# A minibinder for an S4 domain protein, substitution by substitution

Let's begin with the surface that the binder covers. It belongs to an RNA-binding S4 domain-containing protein from Alphaproteobacteria, and it takes in a helix bearing arginines and alanines, a neighbouring loop, and a hydrophobic stretch near the C-terminus. Our 94-residue minibinder lays its β-sheet across the helix and loop, and reaches the hydrophobic stretch mainly with a loop and a helix of its own.

The target sequence: MTPPHPADAEPAHSGQERIRIDQWLWFARFYKSRSLAGRFCAATAIAINGSPVAKPNQSLRVGDIVVLPQGPWQRTVRVLALGTRRGPASEARQLYEEAASPVRRQDGPQWEPLLDDHS

The starting binder: ESEERKEAKREIKELVELIKKVAKEKGLDVSFEYDPYDGGDFVVSVMFNNLIINLFVIDDNLKLYARKKDENGRPLSPAQEVTYEELKRIIERQ

Folding the sequences together gives this model.
Amino acid sequence: MTPPHPADAEPAHSGQERIRIDQWLWFARFYKSRSLAGRFCAATAIAINGSPVAKPNQSLRVGDIVVLPQGPWQRTVRVLALGTRRGPASEARQLYEEAASPVRRQDGPQWEPLLDDHS
Amino acid sequence: ESEERKEAKREIKELVELIKKVAKEKGLDVSFEYDPYDGGDFVVSVMFNNLIINLFVIDDNLKLYARKKDENGRPLSPAQEVTYEELKRIIERQ
């Protein structure tokens, strides 16, 4: 990580580094492969800062809040670090912290089908 | 490369061409983004009219997702997994 540049106080040049969400989910050991993480970004209610993820390559930064389903639970985690690799589980746990207690996923309203297959 | 993966690739090409055709015929907004993964897996992400469409090849299998979006491209729901034929009908009904 490059230290802040003291001569450059321009906020537009001080933007945080970013990682693809599918890569970060893989580094953090939520999924076994990047392609599987990408699929689940499309298939499930994974969200960054309250916005559903539209693409598996969507950017994630330190401090972001990620909401993801895991089994019967919904987890809310804060990104603590982007990581550089998929390391052992102890390293993966350092990439995030629980930002809220896990809650049991509840049955919500069913999404309206894109095709009406019963009428 | 397996026969399943070859077929999945052909189906994605057909869907991309169908989306382009419908968008042109009806004057609908469309954009595509290709994103490869390791092992020959990939996704084509499509913003098409009021839809977000994700066309995956993962582990030799076609995985297709669609959902509605707002005018700024923000998803309005989690995606629905759809079959090839369901997605064709969704595209053609735009």
């Amino acid at each position: 990580m490059t230290p802040p540049h003291p001569a450059d106080a321009e906020p537009a040049h001080s933007g945080q580094e970013r990682i693809r969400i599918d890569q970060w989910l893989w580094f953090a050991r939520f999924y076994k492969s990047r392609s599987l993480a990408g699929r689940f970004c499309a298939a499930t209610a994974i969200a960054i800062n309250g916005s559903p993820v539209a693409k598996p390559n969507q950017s994630l930064r330190v401090g972001d809040i990620v909401v993801l389903p895991q089994g019967p639970w919904q987890r809310t985690v804060r990104v603590l670090a982007l990581g550089t690799r998929r390391g052992p589980a102890s390293e993966a746990r350092q990439l995030y912290e629980e930002a809220a207690s896990p809650v049991r996923r509840q049955d919500g309203p069913q999404w309206e089908p894109l095709l009406d297959d019963h009428s | 490369e397996s026969e399943e993966r070859k077929e999945a690739k052909r189906e994605i090409k057909e869907l991309v061409e169908l989306i382009k055709k419908v968008a042109k015929e009806k004057g609908l907004d469309v954009s595509f983004e290709y994103d490869p993964y390791d092992g020959g897996d990939f996704v084509v992400s499509v913003m098409f009219n009021n839809l977000i469409i994700n066309l995956f090849v993962i582990d030799d299998n076609l995985k297709l997702y669609a959902r509605k979006k707002d005018e700024n491209g923000r998803p309005l729901s989690p995606a629905q997994e759809v079959t090839y034929e369901e997605l064709k009908r969704i595209i053609e009904r735009q």

Every structure and every effect on binding that we discuss is a computer prediction, with nothing measured. Each candidate is built from the best design so far, which we call the parent, and is compared with it. Substitutions are always in the binder.

## Ala66 to Trp

We start on the fourth strand, where Ala66 just grazes target Leu114. For this binder, Ala66 to Trp is predicted to hinder binding severely. The candidate cannot be placed reliably on the target, so we have no new contacts to inspect. Perhaps the indole ring needs more room than this site offers.

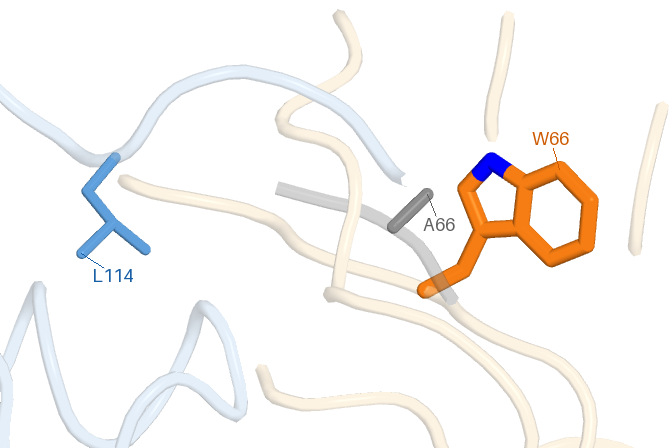
Ala66 to Trp beside target Leu114, with the old side chain gray, the new one orange and target residues blue, as in every close-up. Only one of the repeated predictions is pictured each time, with dashes for its possible hydrogen bonds; some don't hold up in repeat predictions, and the text doesn't count them.

## Asn54 to Arg and Ile58 to Val

On the third strand, Asn54 rests against target Ala42, and Ile58 against target Ser35 and Arg39. If both substitutions are made, binding is expected to be far poorer. No dependable complex emerges. An arginine may be unwelcome near this basic surface, and valine may give up useful packing, but we cannot separate the two.

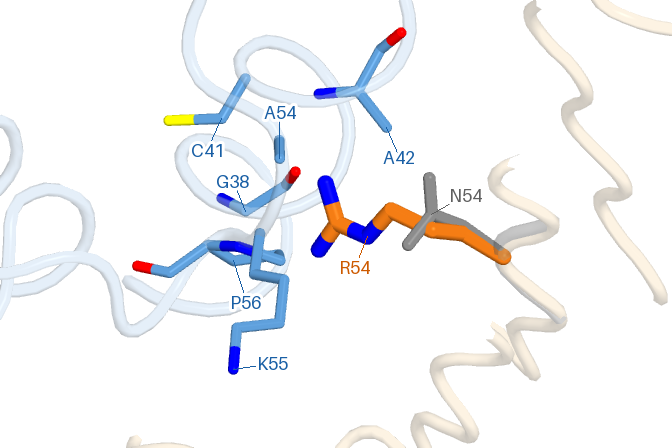
Asn54 to Arg, overlaid on the parent's pose, near target Ala42, Ala54 and Lys55.

## Arg93 to Leu

Arg93, in the second helix, lies against target Leu115. Built from the parent, the leucine candidate is predicted to be much the weaker binder. Its position on the target is uncertain. Leucine beside leucine sounds reasonable, and the known contacts do not explain the loss.

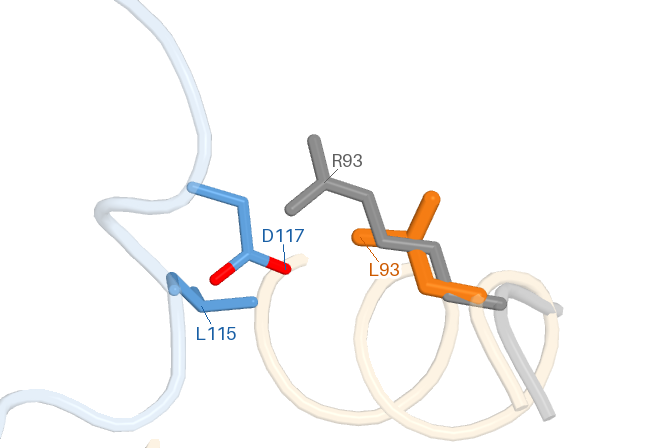
Arg93 to Leu with target Leu115 and Asp117.

## Arg74 to His

From a binder loop, Arg74 hydrogen-bonds to the backbone of target Gly50. Benchmarked against the parent, the histidine candidate ranks about equally for predicted binding, and we keep the parent. His74 has no persistent contact with the target, which suggests that the hydrogen bond is dispensable.

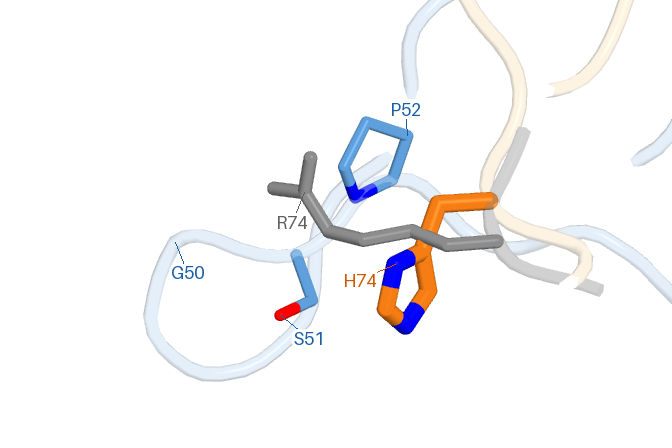
Arg74 to His with target Gly50, Ser51 and Pro52.

## Val43 to Arg

Val43, on the second strand, only brushes target Pro56. The computed effect of Val43 to Arg on binding is strongly negative. We get no trustworthy arrangement of the two proteins. A plausible reason is that a long, charged side chain is hard to accommodate between the sheet and a basic target surface.

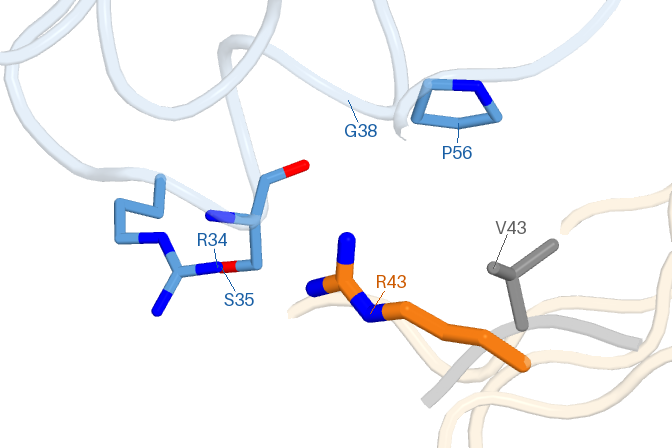
Val43 to Arg, overlaid on the parent's pose, near target Arg34, Ser35, Gly38 and Pro56.

## Pro78 to Tyr

Back in the loop, Pro78 sits against target Ala45 and Trp111. For this binder, Pro78 to Tyr is predicted to be roughly neutral, so it is not carried forward. Tyrosine keeps the same partners, while binder Arg89 loses touch with target Leu115. The site seems to accept a larger ring without rewarding it.

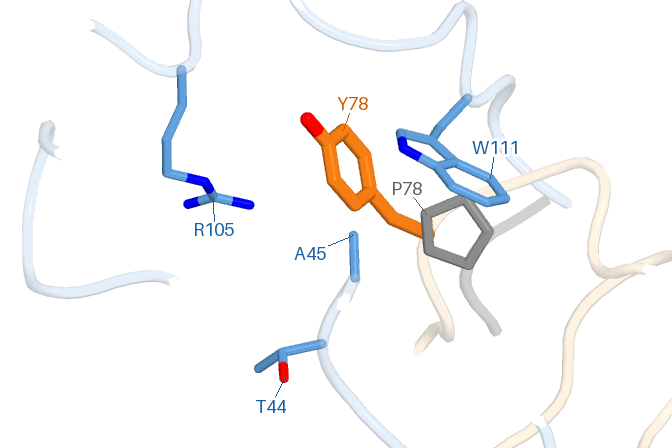
Pro78 to Tyr with target Thr44, Ala45, Arg105 and Trp111.

## Ala79 to Val

Next door, Ala79 makes only glancing contact with target Ala42 and Ala43. If we put valine here, binding is expected to be much poorer. The candidate finds no convincing placement, possibly because a side chain that branches so near the backbone crowds the target helix.

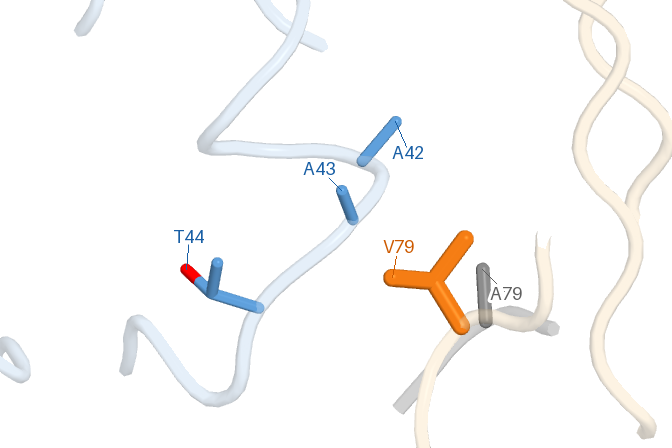
Ala79 to Val, overlaid on the parent's pose, with target Ala42, Ala43 and Thr44.

## Arg74 to Gly

We return to Arg74 and its hydrogen bond to the backbone of target Gly50. The glycine candidate, made from the same parent, is modelled as by far the weaker binder. Its binding geometry is unresolved. Remember that histidine gives up that bond at no evident cost, so the likelier trouble is that glycine makes the loop too flexible.

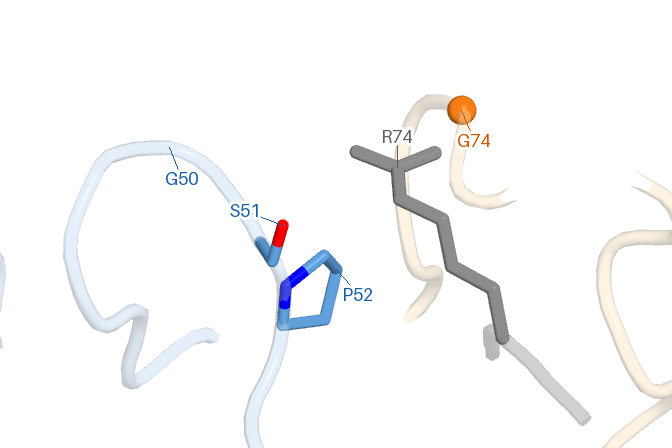
Arg74 to Gly, overlaid on the parent's pose, with target Gly50, Ser51 and Pro52.

## Phe56 to Tyr

Phe56, on the third strand, covers Gly38, Arg39 and Ala42 of the target helix. Set against the parent, the tyrosine candidate ranks far lower for predicted binding. There is no reliable complex to examine. Since we add only a hydroxyl, we might infer a snug site with no room or hydrogen-bond partner for it.

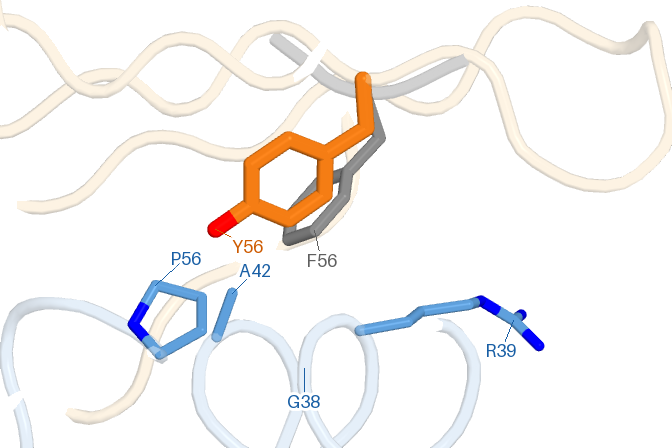
Phe56 to Tyr, overlaid on the parent's pose, with target Gly38, Arg39, Ala42 and Pro56.

## Arg89 to Tyr

Arg89, in the second helix, leans on target Leu115. The predicted effect of Arg89 to Tyr on binding is negative, and the candidate's placement is doubtful. A rigid ring may fit less well than a flexible arginine, though the contacts do not settle this.

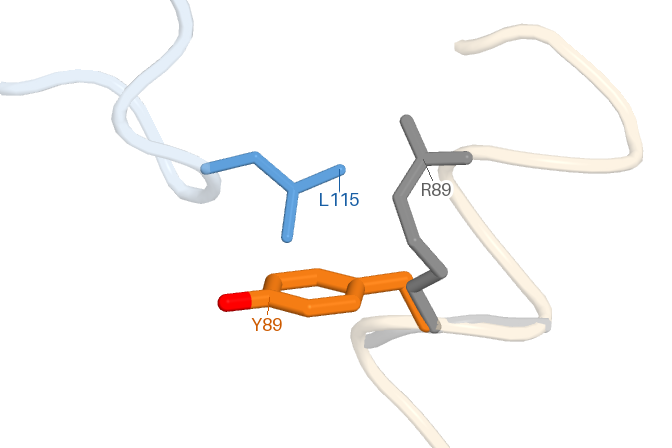
Arg89 to Tyr, overlaid on the parent's pose, beside target Leu115.

## Lys63 to Ile

Lys63, on the fourth strand, lies against target Arg39, with their positive charges close together. For this binder, Lys63 to Ile is predicted to help binding, and the candidate becomes the parent.

Ile63 still touches target Arg39, which now forms a salt bridge with binder Glu81. Binder Met47 also gains contact with target Lys55, and binder Ala79 with target Ala43. The likely explanation is that isoleucine preserves the packing and removes the repulsion, leaving the target's arginine better placed to pair with an acid.

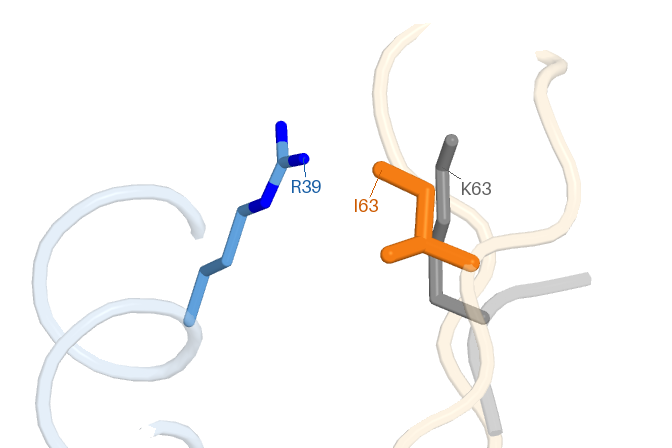
Lys63 to Ile beside target Arg39.

## Pro75 to Glu and Ile90 to Arg

Pro75, in the loop, nestles against target Pro52 and Ala54, while Ile90, in the second helix, meets target Leu114 and Leu115. With both substitutions made, binding is expected to be far poorer. No credible complex is found. Each change puts a charge where there was nonpolar packing, so either or both could be responsible.

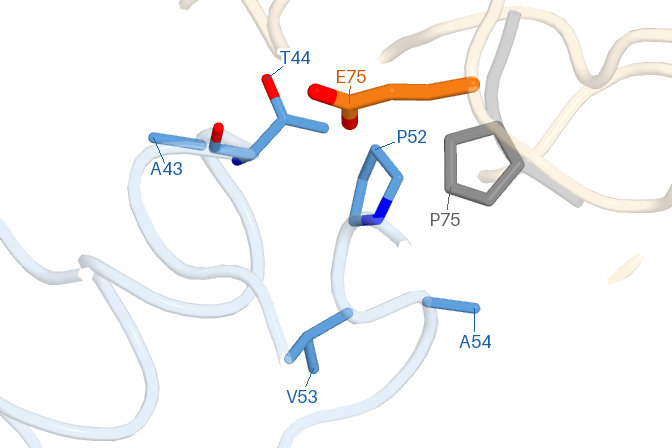
Pro75 to Glu, overlaid on the parent's pose, near target Pro52, Val53 and Ala54.

## Ser45 to Thr and Asn54 to Tyr

Ser45, on the second strand, scarcely reaches target Pro56, and Asn54, on the third, rests on target Ala42. Built from the parent, the candidate with both substitutions is predicted to be the stronger binder, so we carry both forward.

Thr45 lightly touches target Lys55 and Pro56. Tyr54 spans target Ala42 and Ala54 and hydrogen-bonds to the backbone of the latter, a bond that binder Arg67 gives up. Elsewhere, binder Asp35 gains a hydrogen bond to target Asn57, and binder Ala79 eases away from target Ala43. Tyrosine may suit this spot by offering reach without the charge of the arginine we saw earlier, but neither substitution is tested alone, so the credit belongs to the pair.

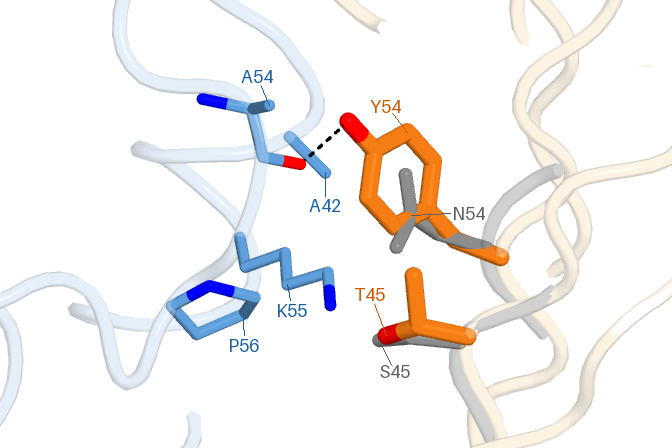
Asn54 to Tyr and Ser45 to Thr with target Ala42, Ala54, Lys55 and Pro56.

## Tyr37 to Ala and Tyr65 to Arg

Tyr37, on the first strand, hydrogen-bonds to target Asp22 and lies against it, along with target Arg34 and Ser35. Tyr65, on the fourth, hydrogen-bonds to target Arg39 and contacts both it and target Ala43. Compared with the parent, this candidate ranks far lower for predicted binding.

It has no well-defined position on the target. Alanine removes a ring and its hydroxyl, and arginine probably brings positive charge back beside target Arg39. Both could hurt, and we cannot apportion the loss.

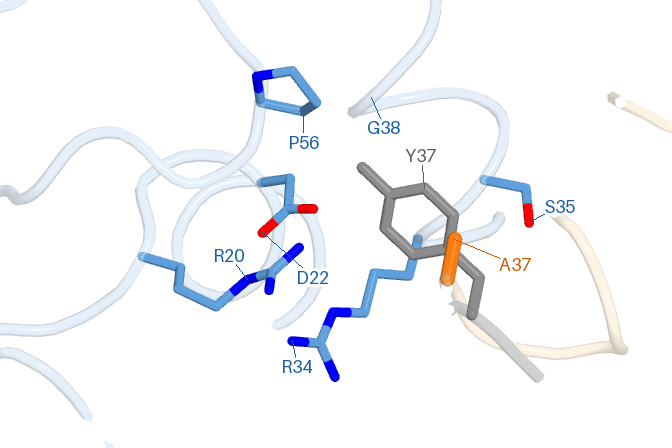
Tyr37 to Ala near target Arg20, Asp22, Arg34 and Ser35.

## Ala79 to Ser

In this parent, Ala79 again only skims target Ala42 and Ala43. The computed effect of Ala79 to Ser on binding is positive, and we have a new parent.

Ser79 hydrogen-bonds to the backbone of target Ala42 and settles against target Ala43. Compare this with valine, tried in an earlier parent. The gap appears too tight for a branched side chain, yet wide enough for a small hydroxyl that finds a partner.

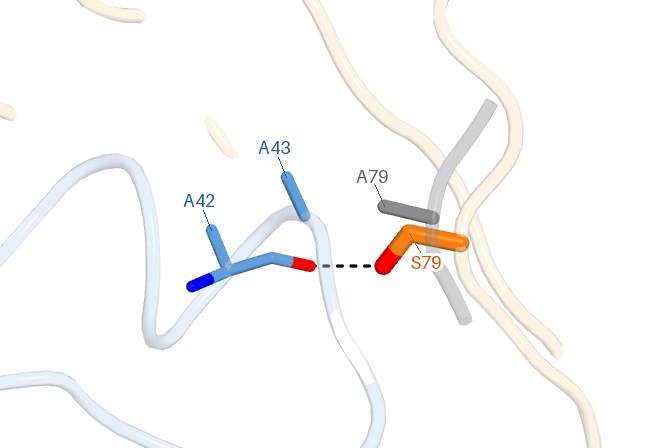
Ala79 to Ser with target Ala42 and Ala43.

## Met47 to Gln

Met47, on the second strand, lies alongside target Lys55. For this binder, Met47 to Gln is predicted to hinder binding greatly. The resulting complex is too uncertain to read. Methionine may be covering the hydrocarbon part of the lysine, a job that a polar amide of similar length would do poorly.

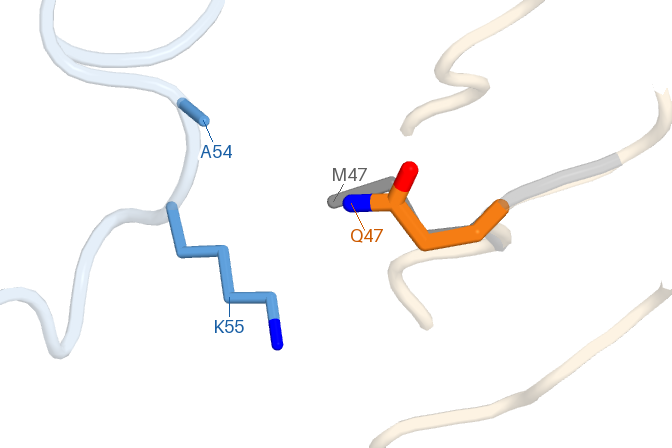
Met47 to Gln, overlaid on the parent's pose, with target Ala54 and Lys55.

## Phe56 to Thr

Phe56 still covers target Gly38, Arg39 and Ala42. If it becomes threonine, binding is expected to be poorer, so the parent stays.

Thr56 makes no lasting contact with the target. Binder Val43 gains packing against target Pro56, but binder Asp35 loses its hydrogen bond to target Asn57. Target Arg39 also loses its packing with binder Tyr65 and its salt bridge with binder Glu81. Taken with the tyrosine result, this suggests that a plain phenyl ring fills the site and supports the contacts around it.

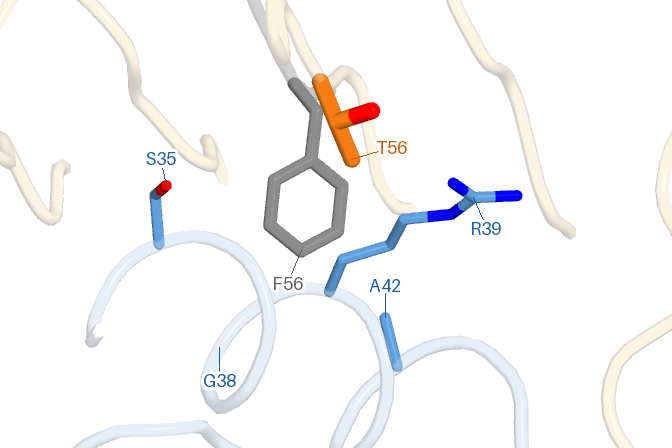
Phe56 to Thr with target Ser35, Gly38, Arg39 and Ala42.

## The resulting design

The best design carries Ser45 to Thr, Asn54 to Tyr, Lys63 to Ile and Ala79 to Ser. Its predicted binding is far better than that of the starting binder, and its interface is modelled with confidence.

Its sequence: ESEERKEAKREIKELVELIKKVAKEKGLDVSFEYDPYDGGDFVVTVMFNNLIIYLFVIDDNLILYARKKDENGRPLSPSQEVTYEELKRIIERQ

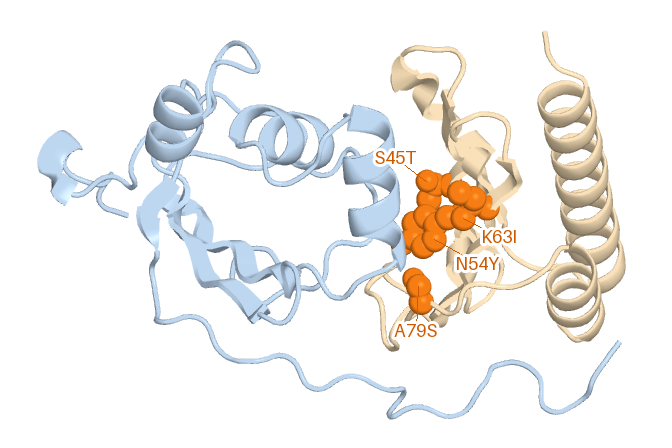
The whole final complex, with the target pale blue, the binder pale orange and the side chains that differ from the start as orange spheres.

So what does this target want? Over its helix, the predictions favor aromatic and nonpolar side chains on the binder's sheet: Tyr37, Phe56, Ile58, Ile63 and Tyr65. Phenylalanine is preferred to tyrosine or threonine at position 56. Around target Arg39, they favor uncharged packing with an acid, binder Glu81, within reach.

Exposed target backbone offers hydrogen bonds, taken up by a small serine at binder position 79 and by Tyr54, which is favored together with Thr45. Binder Glu33 and Asp35 pair with target Lys55 and Arg20 respectively, while binder Met47 and Pro75 supply nonpolar contact along the target loop. Toward the target's C-terminus, binder Ile90 meets the leucines, flanked by Arg89 and Arg93, both preferred to the replacements tried.

Finally, the predictions favor avoiding positive charge beside target Arg39, arginine at binder position 43, glutamine at 47, glycine at 74, and bulky or branched replacements for the small residues at 66 and 79. A residue that hardly touches the target does not necessarily have room to grow.